# Minibinder variants against U-scoloptoxin(16)-Er6a

Target, U-scoloptoxin(16)-Er6a from Ethmostigmus rubripes: WLSIGKIAIKDGKCDPKNGNLYAIGEKWYNDEDCFEITCIQGDKGSVAQQVASCPVHAVKPGCELVFPGGTYPKCCPYYECPNS

Starting minibinder, 77 residues: GMSYAQAFRRMLELMLEDYLRNGPDDDFTFVVPEIPPDPDEMTDEDARRMIRMLRRVLSEAFDELPQELRDLLRAYQ

The predicted pose of the binder on its target:
Amino acid sequence: WLSIGKIAIKDGKCDPKNGNLYAIGEKWYNDEDCFEITCIQGDKGSVAQQVASCPVHAVKPGCELVFPGGTYPKCCPYYECPNS
Amino acid sequence: GMSYAQAFRRMLELMLEDYLRNGPDDDFTFVVPEIPPDPDEMTDEDARRMIRMLRRVLSEAFDELPQELRDLLRAYQ
Repeated sequence: WLSIGKIAIKDGKCDPKNGNLYAIGEKWYNDEDCFEITCIQGDKGSVAQQVASCPVHAVKPGCELVFPGGTYPKCCPYYECPNS
Repeated sequence: GMSYAQAFRRMLELMLEDYLRNGPDDDFTFVVPEIPPDPDEMTDEDARRMIRMLRRVLSEAFDELPQELRDLLRAYQ
């Protein structure tokens, strides 16, 4: 999944207000939600944030969704089903 | 009340409508993601995560969003 959203700009860079500025092409991560965020060029000299997120899962009866942790994409959930 | 999956789909519909109304200007532009799975097929856990993603991409412009979209984002935290 990719989404693009507005982000604050400071000195021509993305400012996610986490104490850092990111130039176009630089990435940072939100491990809690398993996002990879990239600063990209926006319209007419602006910037935007591109958010990569994990695939969504259909309901699967009898299985449990596991959250393995780590950094995107290693933190993406996957199904574990009972042995059979 | 809508499920989290139904709320997420409604949020996407509202975002697309707002984008078509305002999107080609020289300001921030939301690019529509791939069509999400059917709401009846999406898990609540994925829907909650996707709503958190929407909050992230919309946070800078939250006050400029249509009222219904703001209300949904507040209700489905």

Every structure here was computed, and every verdict on binding came from a prediction of the interface, not from measurement.

In the starting model, the binder's second helix lay across a largely nonpolar strand surface formed by target Phe35, Ile37 and Val51. The start of that helix and the loop before it followed target residues 54 to 59. Other binder loop residues met the target's N-terminal stretch, from Trp1 to Ala8. Below, residues belong to the binder unless marked as the target's.

## Round 1: Arg56Tyr

Arg56Tyr raised predicted affinity over the starting design. On the second helix, arginine had rested against target Ile37 and Val51, with a backbone hydrogen bond to target Gln49. Tyrosine kept that packing, extended it to target Phe35 and Gln49, and also hydrogen-bonded to the latter. An uncharged, largely hydrophobic side chain probably suited this patch better than a charged one. The variant became the current lead.

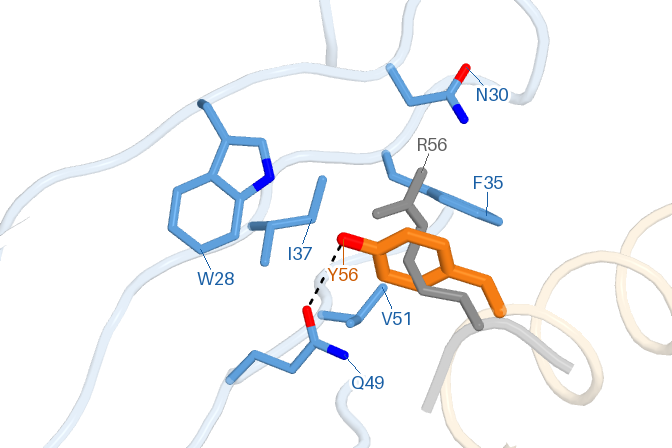
Arg56Tyr, with the old side chain in gray, the new one in orange, and target Trp28, Phe35, Ile37, Gln49 and Val51 in blue. Only one of the repeated predictions is pictured each time, with dashes for its possible hydrogen bonds; a bond that most other predictions lack is treated as absent in the text.

## Round 2: Asp63Gly

Asp63Gly brought a slight predicted loss and was dropped. Neither residue made a lasting target contact from this loop position. Elsewhere, Asp26 and Asp27 gained contacts, while Phe30 left target Ser3 and Arg52 stopped packing against target Asp33. Glycine may have loosened the loop, but the contacts offered no direct explanation.

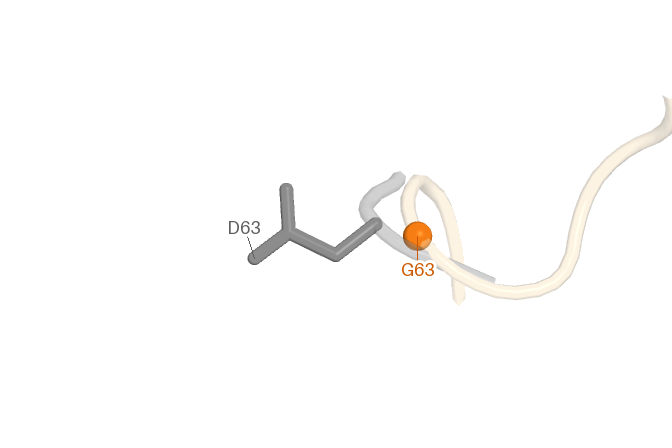
Asp63Gly, with no target residue near enough to draw.

## Round 3: Thr29Tyr/Val32Gln/Thr43Pro

Thr29Tyr/Val32Gln/Thr43Pro ranked far worse than the current lead and was discarded. In the lead, these loop residues had lain at separate sites: Thr29 grazed target Ile4, Val32 met target Trp1, and Thr43 met target Val59. The variant could not be placed reliably on the target, so its contacts were unknown and no single mutation could be blamed.

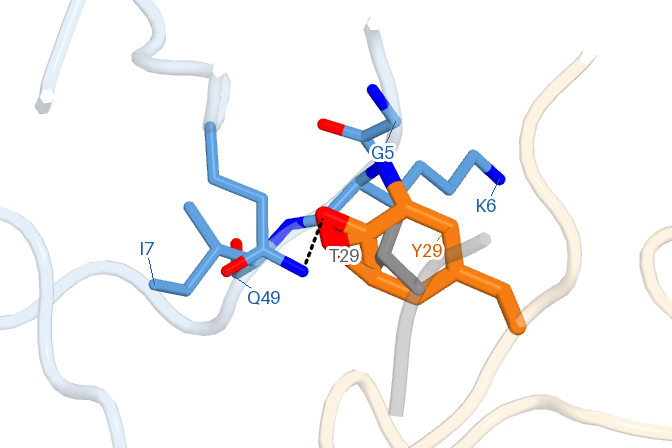
Thr29Tyr, with the old binder overlaid on the new pose, near target Gly5, Lys6, Ile7 and Gln49.

## Round 4: Phe30Arg

Phe30Arg left predicted affinity about where it was, and the lead stood. The loop phenylalanine had leaned on target Ser3, whereas arginine lay against target Ile4 and formed a backbone-to-backbone hydrogen bond with it. Neighbouring Val31 took over the contact with target Ser3. The loop seemed to exchange one arrangement along the strand for another of similar worth.

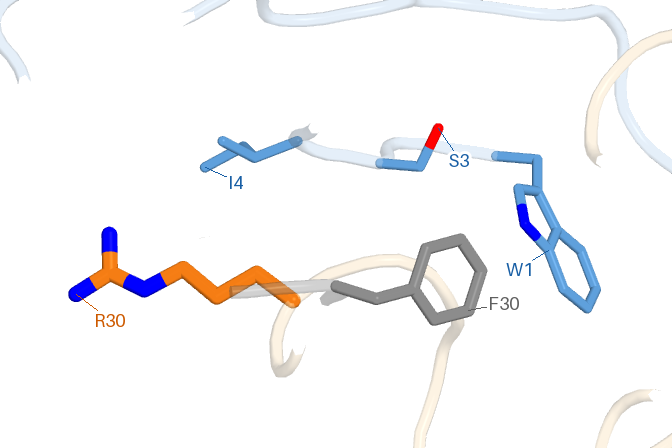
Phe30Arg beside target Trp1, Ser3 and Ile4.

## Round 5: Asp27Tyr/Phe30Leu/Tyr56Phe

Asp27Tyr/Phe30Leu/Tyr56Phe ranked about level with the lead and was not kept. Asp27 had hydrogen-bonded to target Ser46 and the backbone of target Asp43, despite the latter's like charge; Tyr27 only brushed target residues 4 to 6. Position 30 moved from target Ser3 to target Trp1. Phe56 lost its contacts with target Gln49 but still covered target Phe35, Ile37 and Val51. The tyrosine hydroxyl therefore looked dispensable, although new backbone bonds from Thr29 and Val31 could have masked a cost.

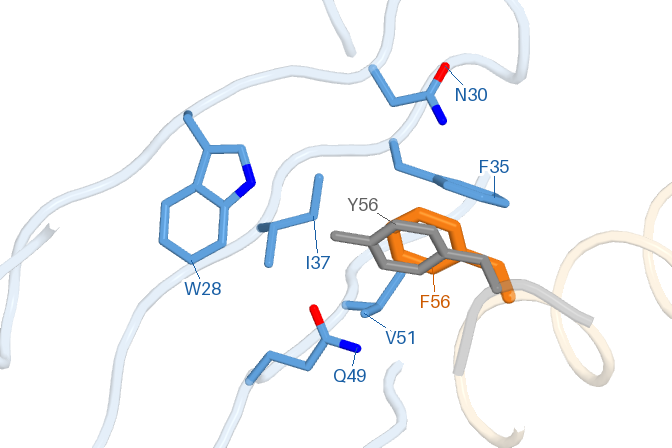
Tyr56Phe among target Trp28, Phe35, Ile37, Gln49 and Val51.

## Round 6: Thr29Tyr/Glu60Ile/Ala61Glu

Thr29Tyr/Glu60Ile/Ala61Glu produced no clear predicted change, so the lead was retained. In the loop after the second helix, Glu60 had stretched along target Lys6, Ile7 and Ala8, and the branched isoleucine reached only the lysine. Positions 29 and 61 stayed at the fringe of target Ile4 and Lys6, respectively. New contacts from Val31 and Pro37 may have offset the smaller footprint.

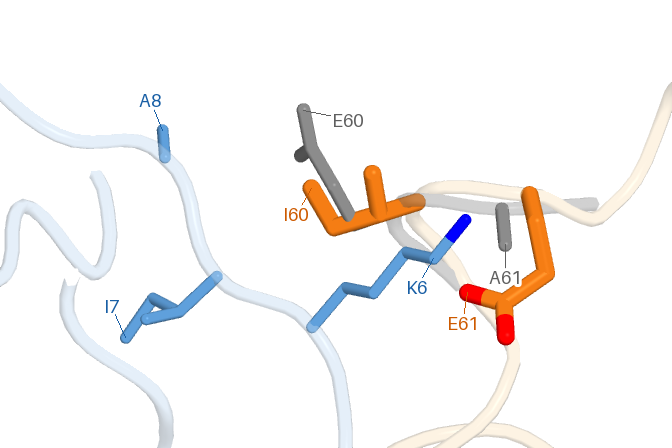
Glu60Ile and Ala61Glu next to target Lys6, Ile7 and Ala8.

## Round 7: Thr29Tyr

With Thr29Tyr alone, predicted affinity held steady, and the mutation was set aside. Threonine had skimmed target Ile4, and the much larger ring did little more than skim target Ile4 and Gly5. The added bulk apparently found nowhere to bury itself. This mutation by itself thus did not account for the large loss in round 3.

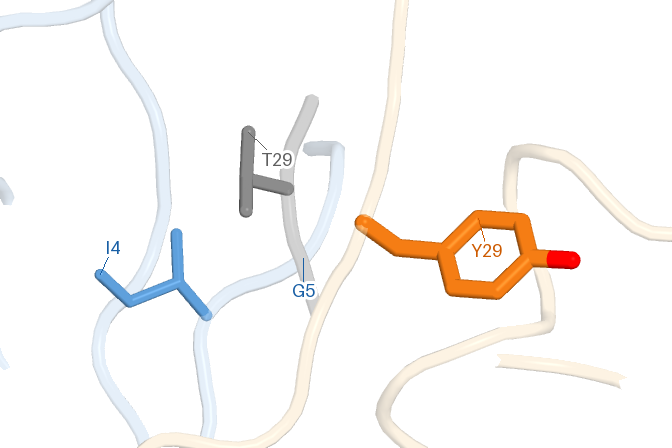
Thr29Tyr near target Ile4 and Gly5.

## Round 8: Asp26Arg/Asp27His/Glu41Leu

Asp26Arg/Asp27His/Glu41Leu was predicted neither to improve nor to impair binding, and was not adopted. Both aspartates had been near target Asp43. Arg26 found no regular partner, while His27 packed against target Lys6 and hydrogen-bonded to it. Leu41 preserved the backbone hydrogen bond that Glu41 had made with target Val59, as might be expected of a bond that uses no side-chain atoms.

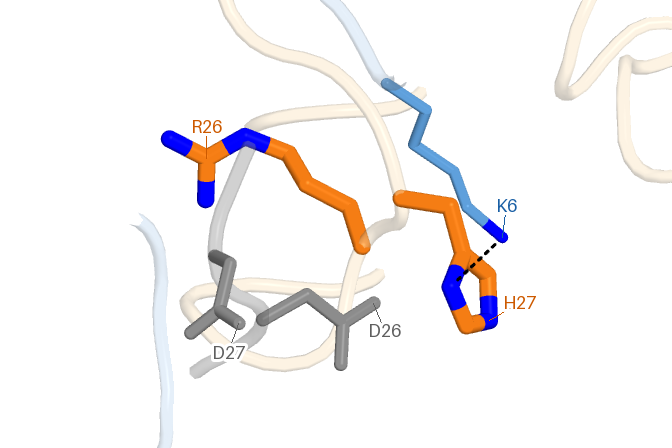
Asp27His and Asp26Arg with target Lys6, the old binder overlaid on the new pose.

## Round 9: Glu41His/Asp46Trp/Met53Ile

Predicted affinity fell sharply with Glu41His/Asp46Trp/Met53Ile, which was rejected. In the lead, Glu41 had paired with the backbone of target Val59. On the second helix, Asp46 had sat against target Val56 and His57, hydrogen-bonding to the histidine, and Met53 had touched target Trp1 and Phe35. No dependable pose emerged for the variant. Tryptophan might have crowded a polar site, or isoleucine lacked methionine's reach, but the effects could not be separated.

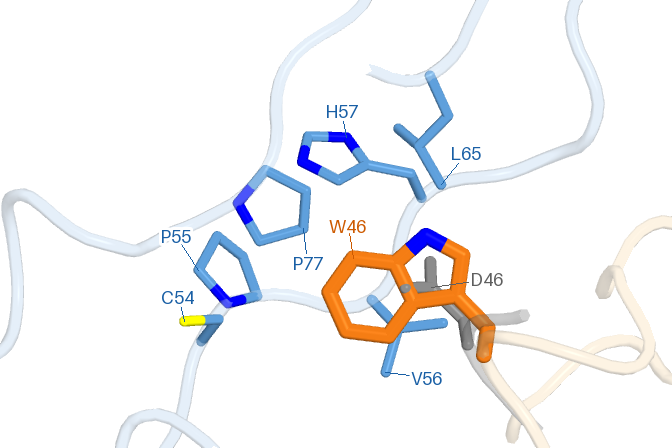
Asp46Trp with target Cys54, Pro55, Val56, His57, Leu65 and Pro77.

## Round 10: Glu64Ser

Glu64Ser made little difference to the ranking and was not carried forward. The loop glutamate had formed a salt bridge with target Lys6, and the short, neutral serine had no persistent contact. Asp27 formed a salt bridge with that lysine instead, which may have compensated.

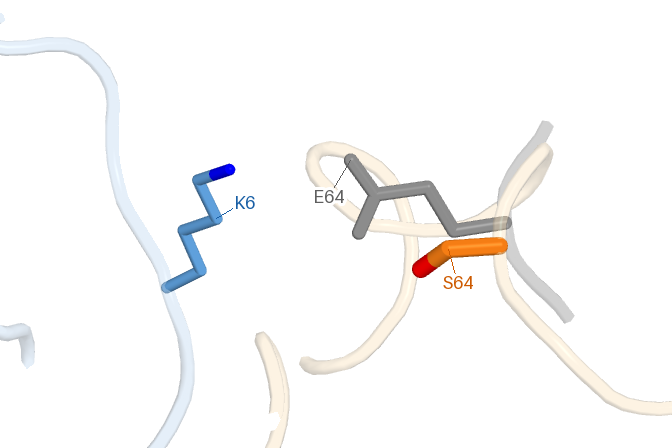
Glu64Ser and target Lys6.

## Round 11: Val32Gln/Thr43Pro/Asp46Gln

Val32Gln/Thr43Pro/Asp46Gln was predicted to improve binding, and all three mutations entered the current lead. Gln32 stayed against target Trp1, as valine had. Pro43 kept threonine's contact with target Val59 and added target Leu65. Gln46 retained the packing against target Val56 and His57 and the bond to the His57 backbone, but exchanged aspartate's bond to the histidine side chain for one to the backbone of target Pro55.

Unlike aspartate, glutamine can donate side-chain hydrogen bonds to backbone carbonyls, and proline may have steadied the entry to the helix. Neither effect was isolated. Val32Gln and Thr43Pro had also been part of the round 3 loss, so their outcome evidently depended on the accompanying mutations.

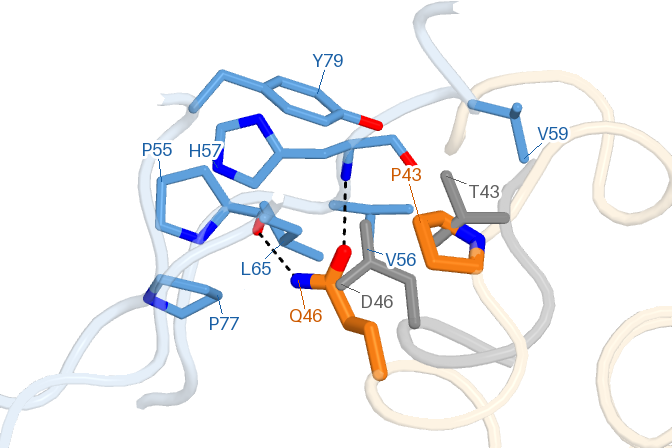
Asp46Gln and Thr43Pro with target Pro55, Val56, His57, Val59 and Leu65.

## Round 12: Asp27Pro

Asp27Pro ranked alongside the new lead without replacing it. Aspartate had made only glancing contact with target Lys6, while proline hydrogen-bonded to it through its backbone. The loop gained packing against target Trp1 and Ser3, but Gln46 lost its bond to target Pro55, and these shifts may have cancelled out.

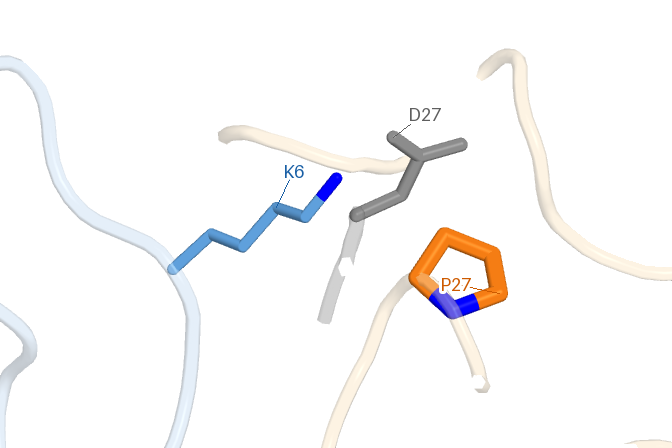
Asp27Pro beside target Lys6.

## Round 13: Asp38Gly

Predicted binding was essentially unchanged by Asp38Gly, and the lead kept its aspartate. Neither residue engaged the target consistently from this loop position. Asp27 and Thr29 gained backbone bonds to target Lys6 and Ile4, while Gln46, Met53 and Tyr56 shed contacts. Nothing at the mutated site explained those distant shifts.

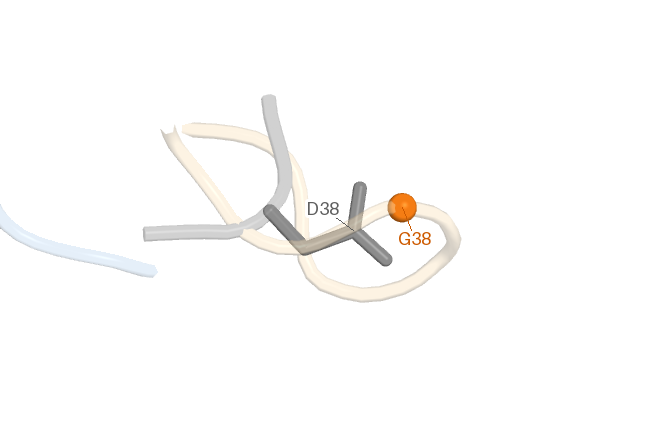
Asp38Gly, with no target residue within drawing distance.

## Round 14: Val57Met

Val57Met gave neither a predicted gain nor a loss and was left out. Valine, on the second helix, had touched only target Val51; the longer methionine also reached target Ser3, Ile4 and Gln49. However, Tyr56 came off target Val51 and Met53 came off target Ser53. The larger side chain appeared to redistribute packing among neighbours without improving the overall fit.

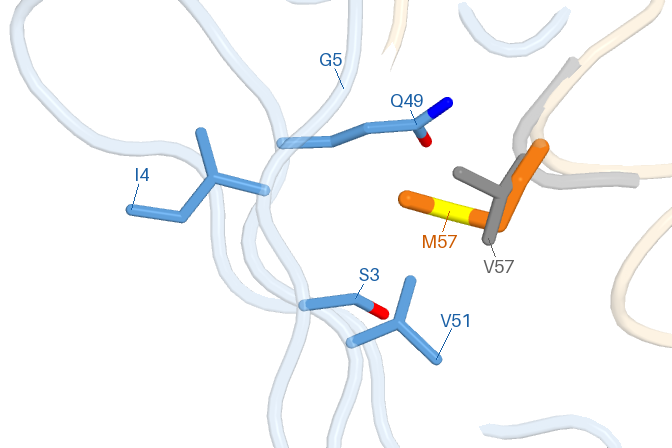
Val57Met among target Ser3, Ile4, Gly5, Gln49 and Val51.

## Round 15: Tyr56Leu

Tyr56Leu ranked about the same as the lead, which kept tyrosine. That residue had hydrogen-bonded to target Trp28 and Gln49 while covering target Phe35, Ile37, Gln49 and Val51. Leucine gave up both aromatic partners but held the others, with a backbone bond to target Gln49. Together with round 5, this suggested that hydrophobic bulk mattered more here than the ring or its hydroxyl.

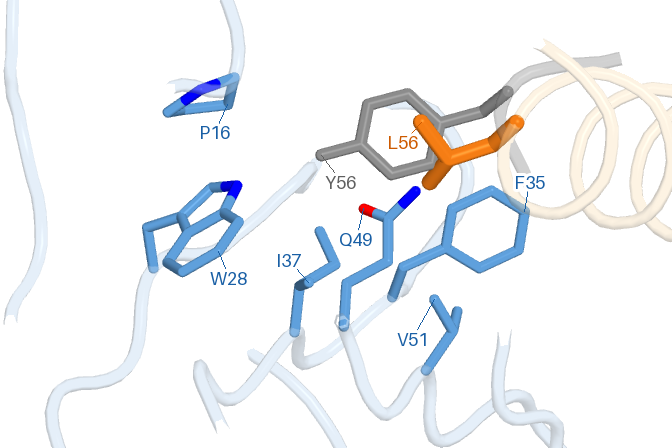
Tyr56Leu with target Trp28, Phe35, Ile37, Gln49 and Val51.

## Round 16: Phe28Glu/Arg49Ala/Glu60Phe

Phe28Glu/Arg49Ala/Glu60Phe had no appreciable effect on predicted affinity and was not retained. Phe28 had scarcely reached target Lys6, whereas Glu28 lay against it and paired with its backbone. Shortening Arg49 on the second helix removed contact with target Phe67 but preserved that with target Asp33. Phe60 added target Pro16 to glutamate's contacts with target residues 6 to 8. Gains in the loops may have balanced the loss on the helix.

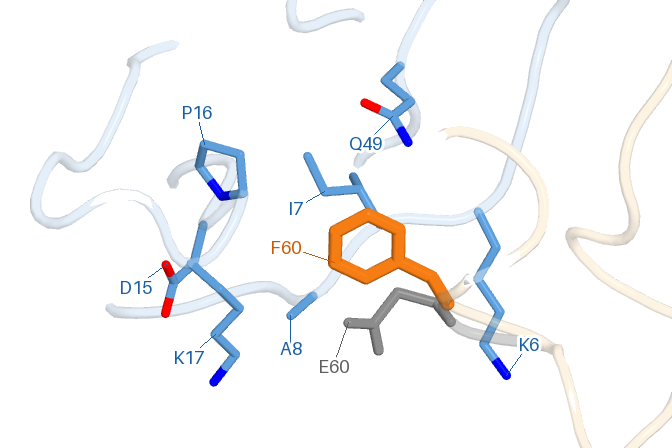
Glu60Phe near target Lys6, Ile7, Ala8 and Pro16.

## Round 17: Asp27Pro/Phe30Arg/Pro39Val

Asp27Pro/Phe30Arg/Pro39Val delivered a predicted gain and became the current lead. Pro27 replaced a marginal contact with target Lys6 with a backbone hydrogen bond. Where Phe30 had rested on target Ser3, Arg30 lay along target Ile4 and formed a salt bridge with target Asp43. Val39 just reached target Val56, where proline had made no regular contact. Nearby, Thr29 and Glu34 gained hydrogen bonds to target Ile4 and Trp1.

Asp27Pro alone had been neutral, as had Phe30Arg on an earlier lead, where it made no such salt bridge. A stiffer, less acidic loop may have helped arginine reach the target's aspartate. Pro39Val was never tried alone, however, so the gain belonged to the combination.

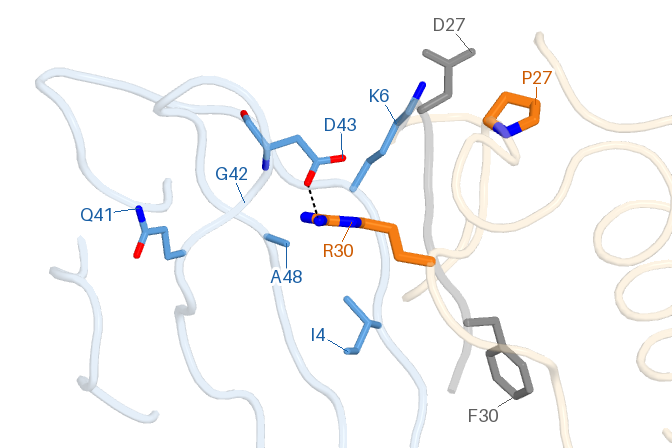
Phe30Arg and Asp27Pro, with the old binder overlaid on the new pose, near target Ile4, Lys6, Gln41 and Asp43.

## Round 18: Leu12Trp/Pro43Ile/Val57Leu

The ranking hardly moved with Leu12Trp/Pro43Ile/Val57Leu, and the lead stayed in place. On the first helix, Trp12 met target Trp1 just as leucine had. Ile43 matched proline's contacts with target Val59 and Leu65, and Leu57 added target Gly5 to the existing contact with target Val51. These sites seemed tolerant of hydrophobic exchanges, and proline's rigid ring did not appear essential at position 43.

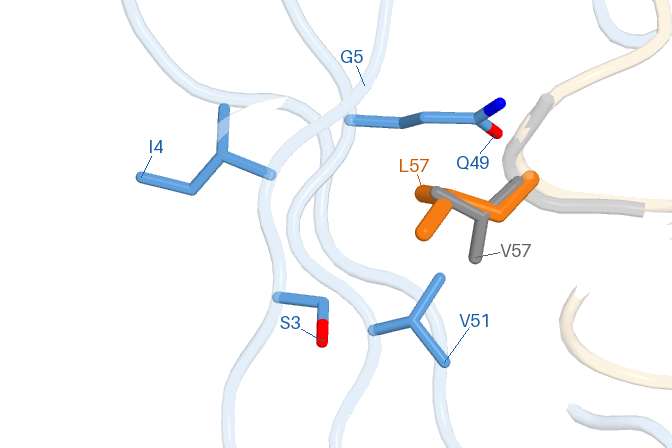
Val57Leu with target Ser3, Ile4, Gly5, Gln49 and Val51.

## Round 19: Glu41Thr/Met42Ser/Tyr56Gln

Glu41Thr/Met42Ser/Tyr56Gln was predicted to impair binding severely and was discarded. Glu41 had touched target Ala58 and bonded to the backbone of target Val59, Met42 had rested on target Val56, and Tyr56 had covered the patch around target Ile37. The variant's placement was too uncertain to read new contacts. Making two largely hydrophobic contact residues polar was a plausible cause, though none of the three mutations was tested alone.

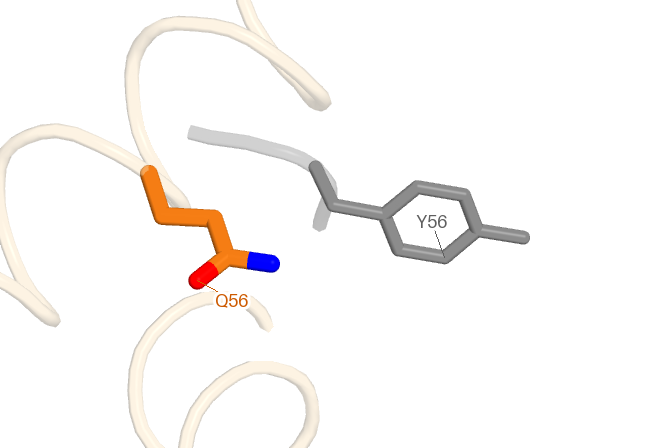
Tyr56Gln, with the old binder overlaid on the new pose and no target residue close enough to show.

## The resulting design

The best design overall was the lead from round 17: GMSYAQAFRRMLELMLEDYLRNGPDDPFTRVQPEIPPDVDEMPDEQARRMIRMLRYVLSEAFDELPQELRDLLRAYQ

It carried Arg56Tyr, Val32Gln/Thr43Pro/Asp46Gln and Asp27Pro/Phe30Arg/Pro39Val. It ranked far better than the starting design, and its interface was predicted with moderate confidence.

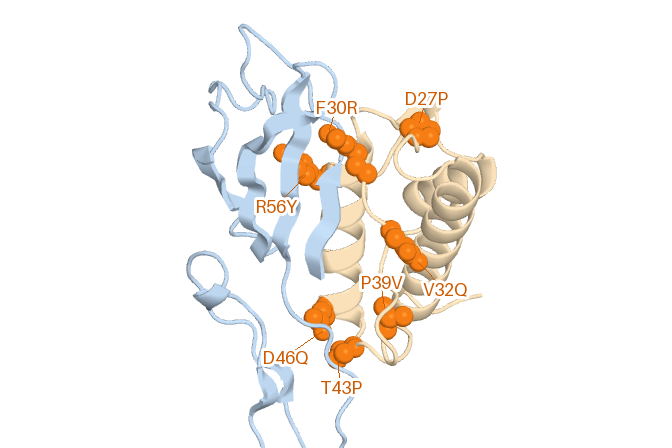
The whole final complex, with the target in pale blue, the binder in pale orange and the side chains that differ from the start as orange spheres.

## What the predictions favored for this target

The predictions favored a hydrophobic helix face, made of Met53, Tyr56 and Val57, over target Phe35, Ile37 and Val51. Position 56 gave the clearest evidence: tyrosine outranked arginine, leucine did about as well as tyrosine, and so did phenylalanine within a combination. Larger hydrophobic residues at position 57 were tolerated without benefit.

Around target residues 55 to 59, the preferred arrangement combined a backbone hydrogen bond from position 41, nonpolar side chains at 42 and 43, and a glutamine at 46 that bonded to the target backbone. Along the target's N-terminal stretch, it was a hydrogen-bonded loop containing Pro27, with Arg30 reaching target Asp43. Both preferences rested on grouped mutations.

The predictions argued against making positions 42 and 56 polar together, and against pairing a bulky residue at 46 with a branched one at 53, although both of those variants also changed position 41. They also disfavored Thr29Tyr/Val32Gln/Thr43Pro, even though each member was tolerated in another setting. Extra loop contacts often left predicted affinity unchanged, so the favored course was to preserve the hydrophobic face and its flanking backbone bonds, and to judge loop mutations in combination.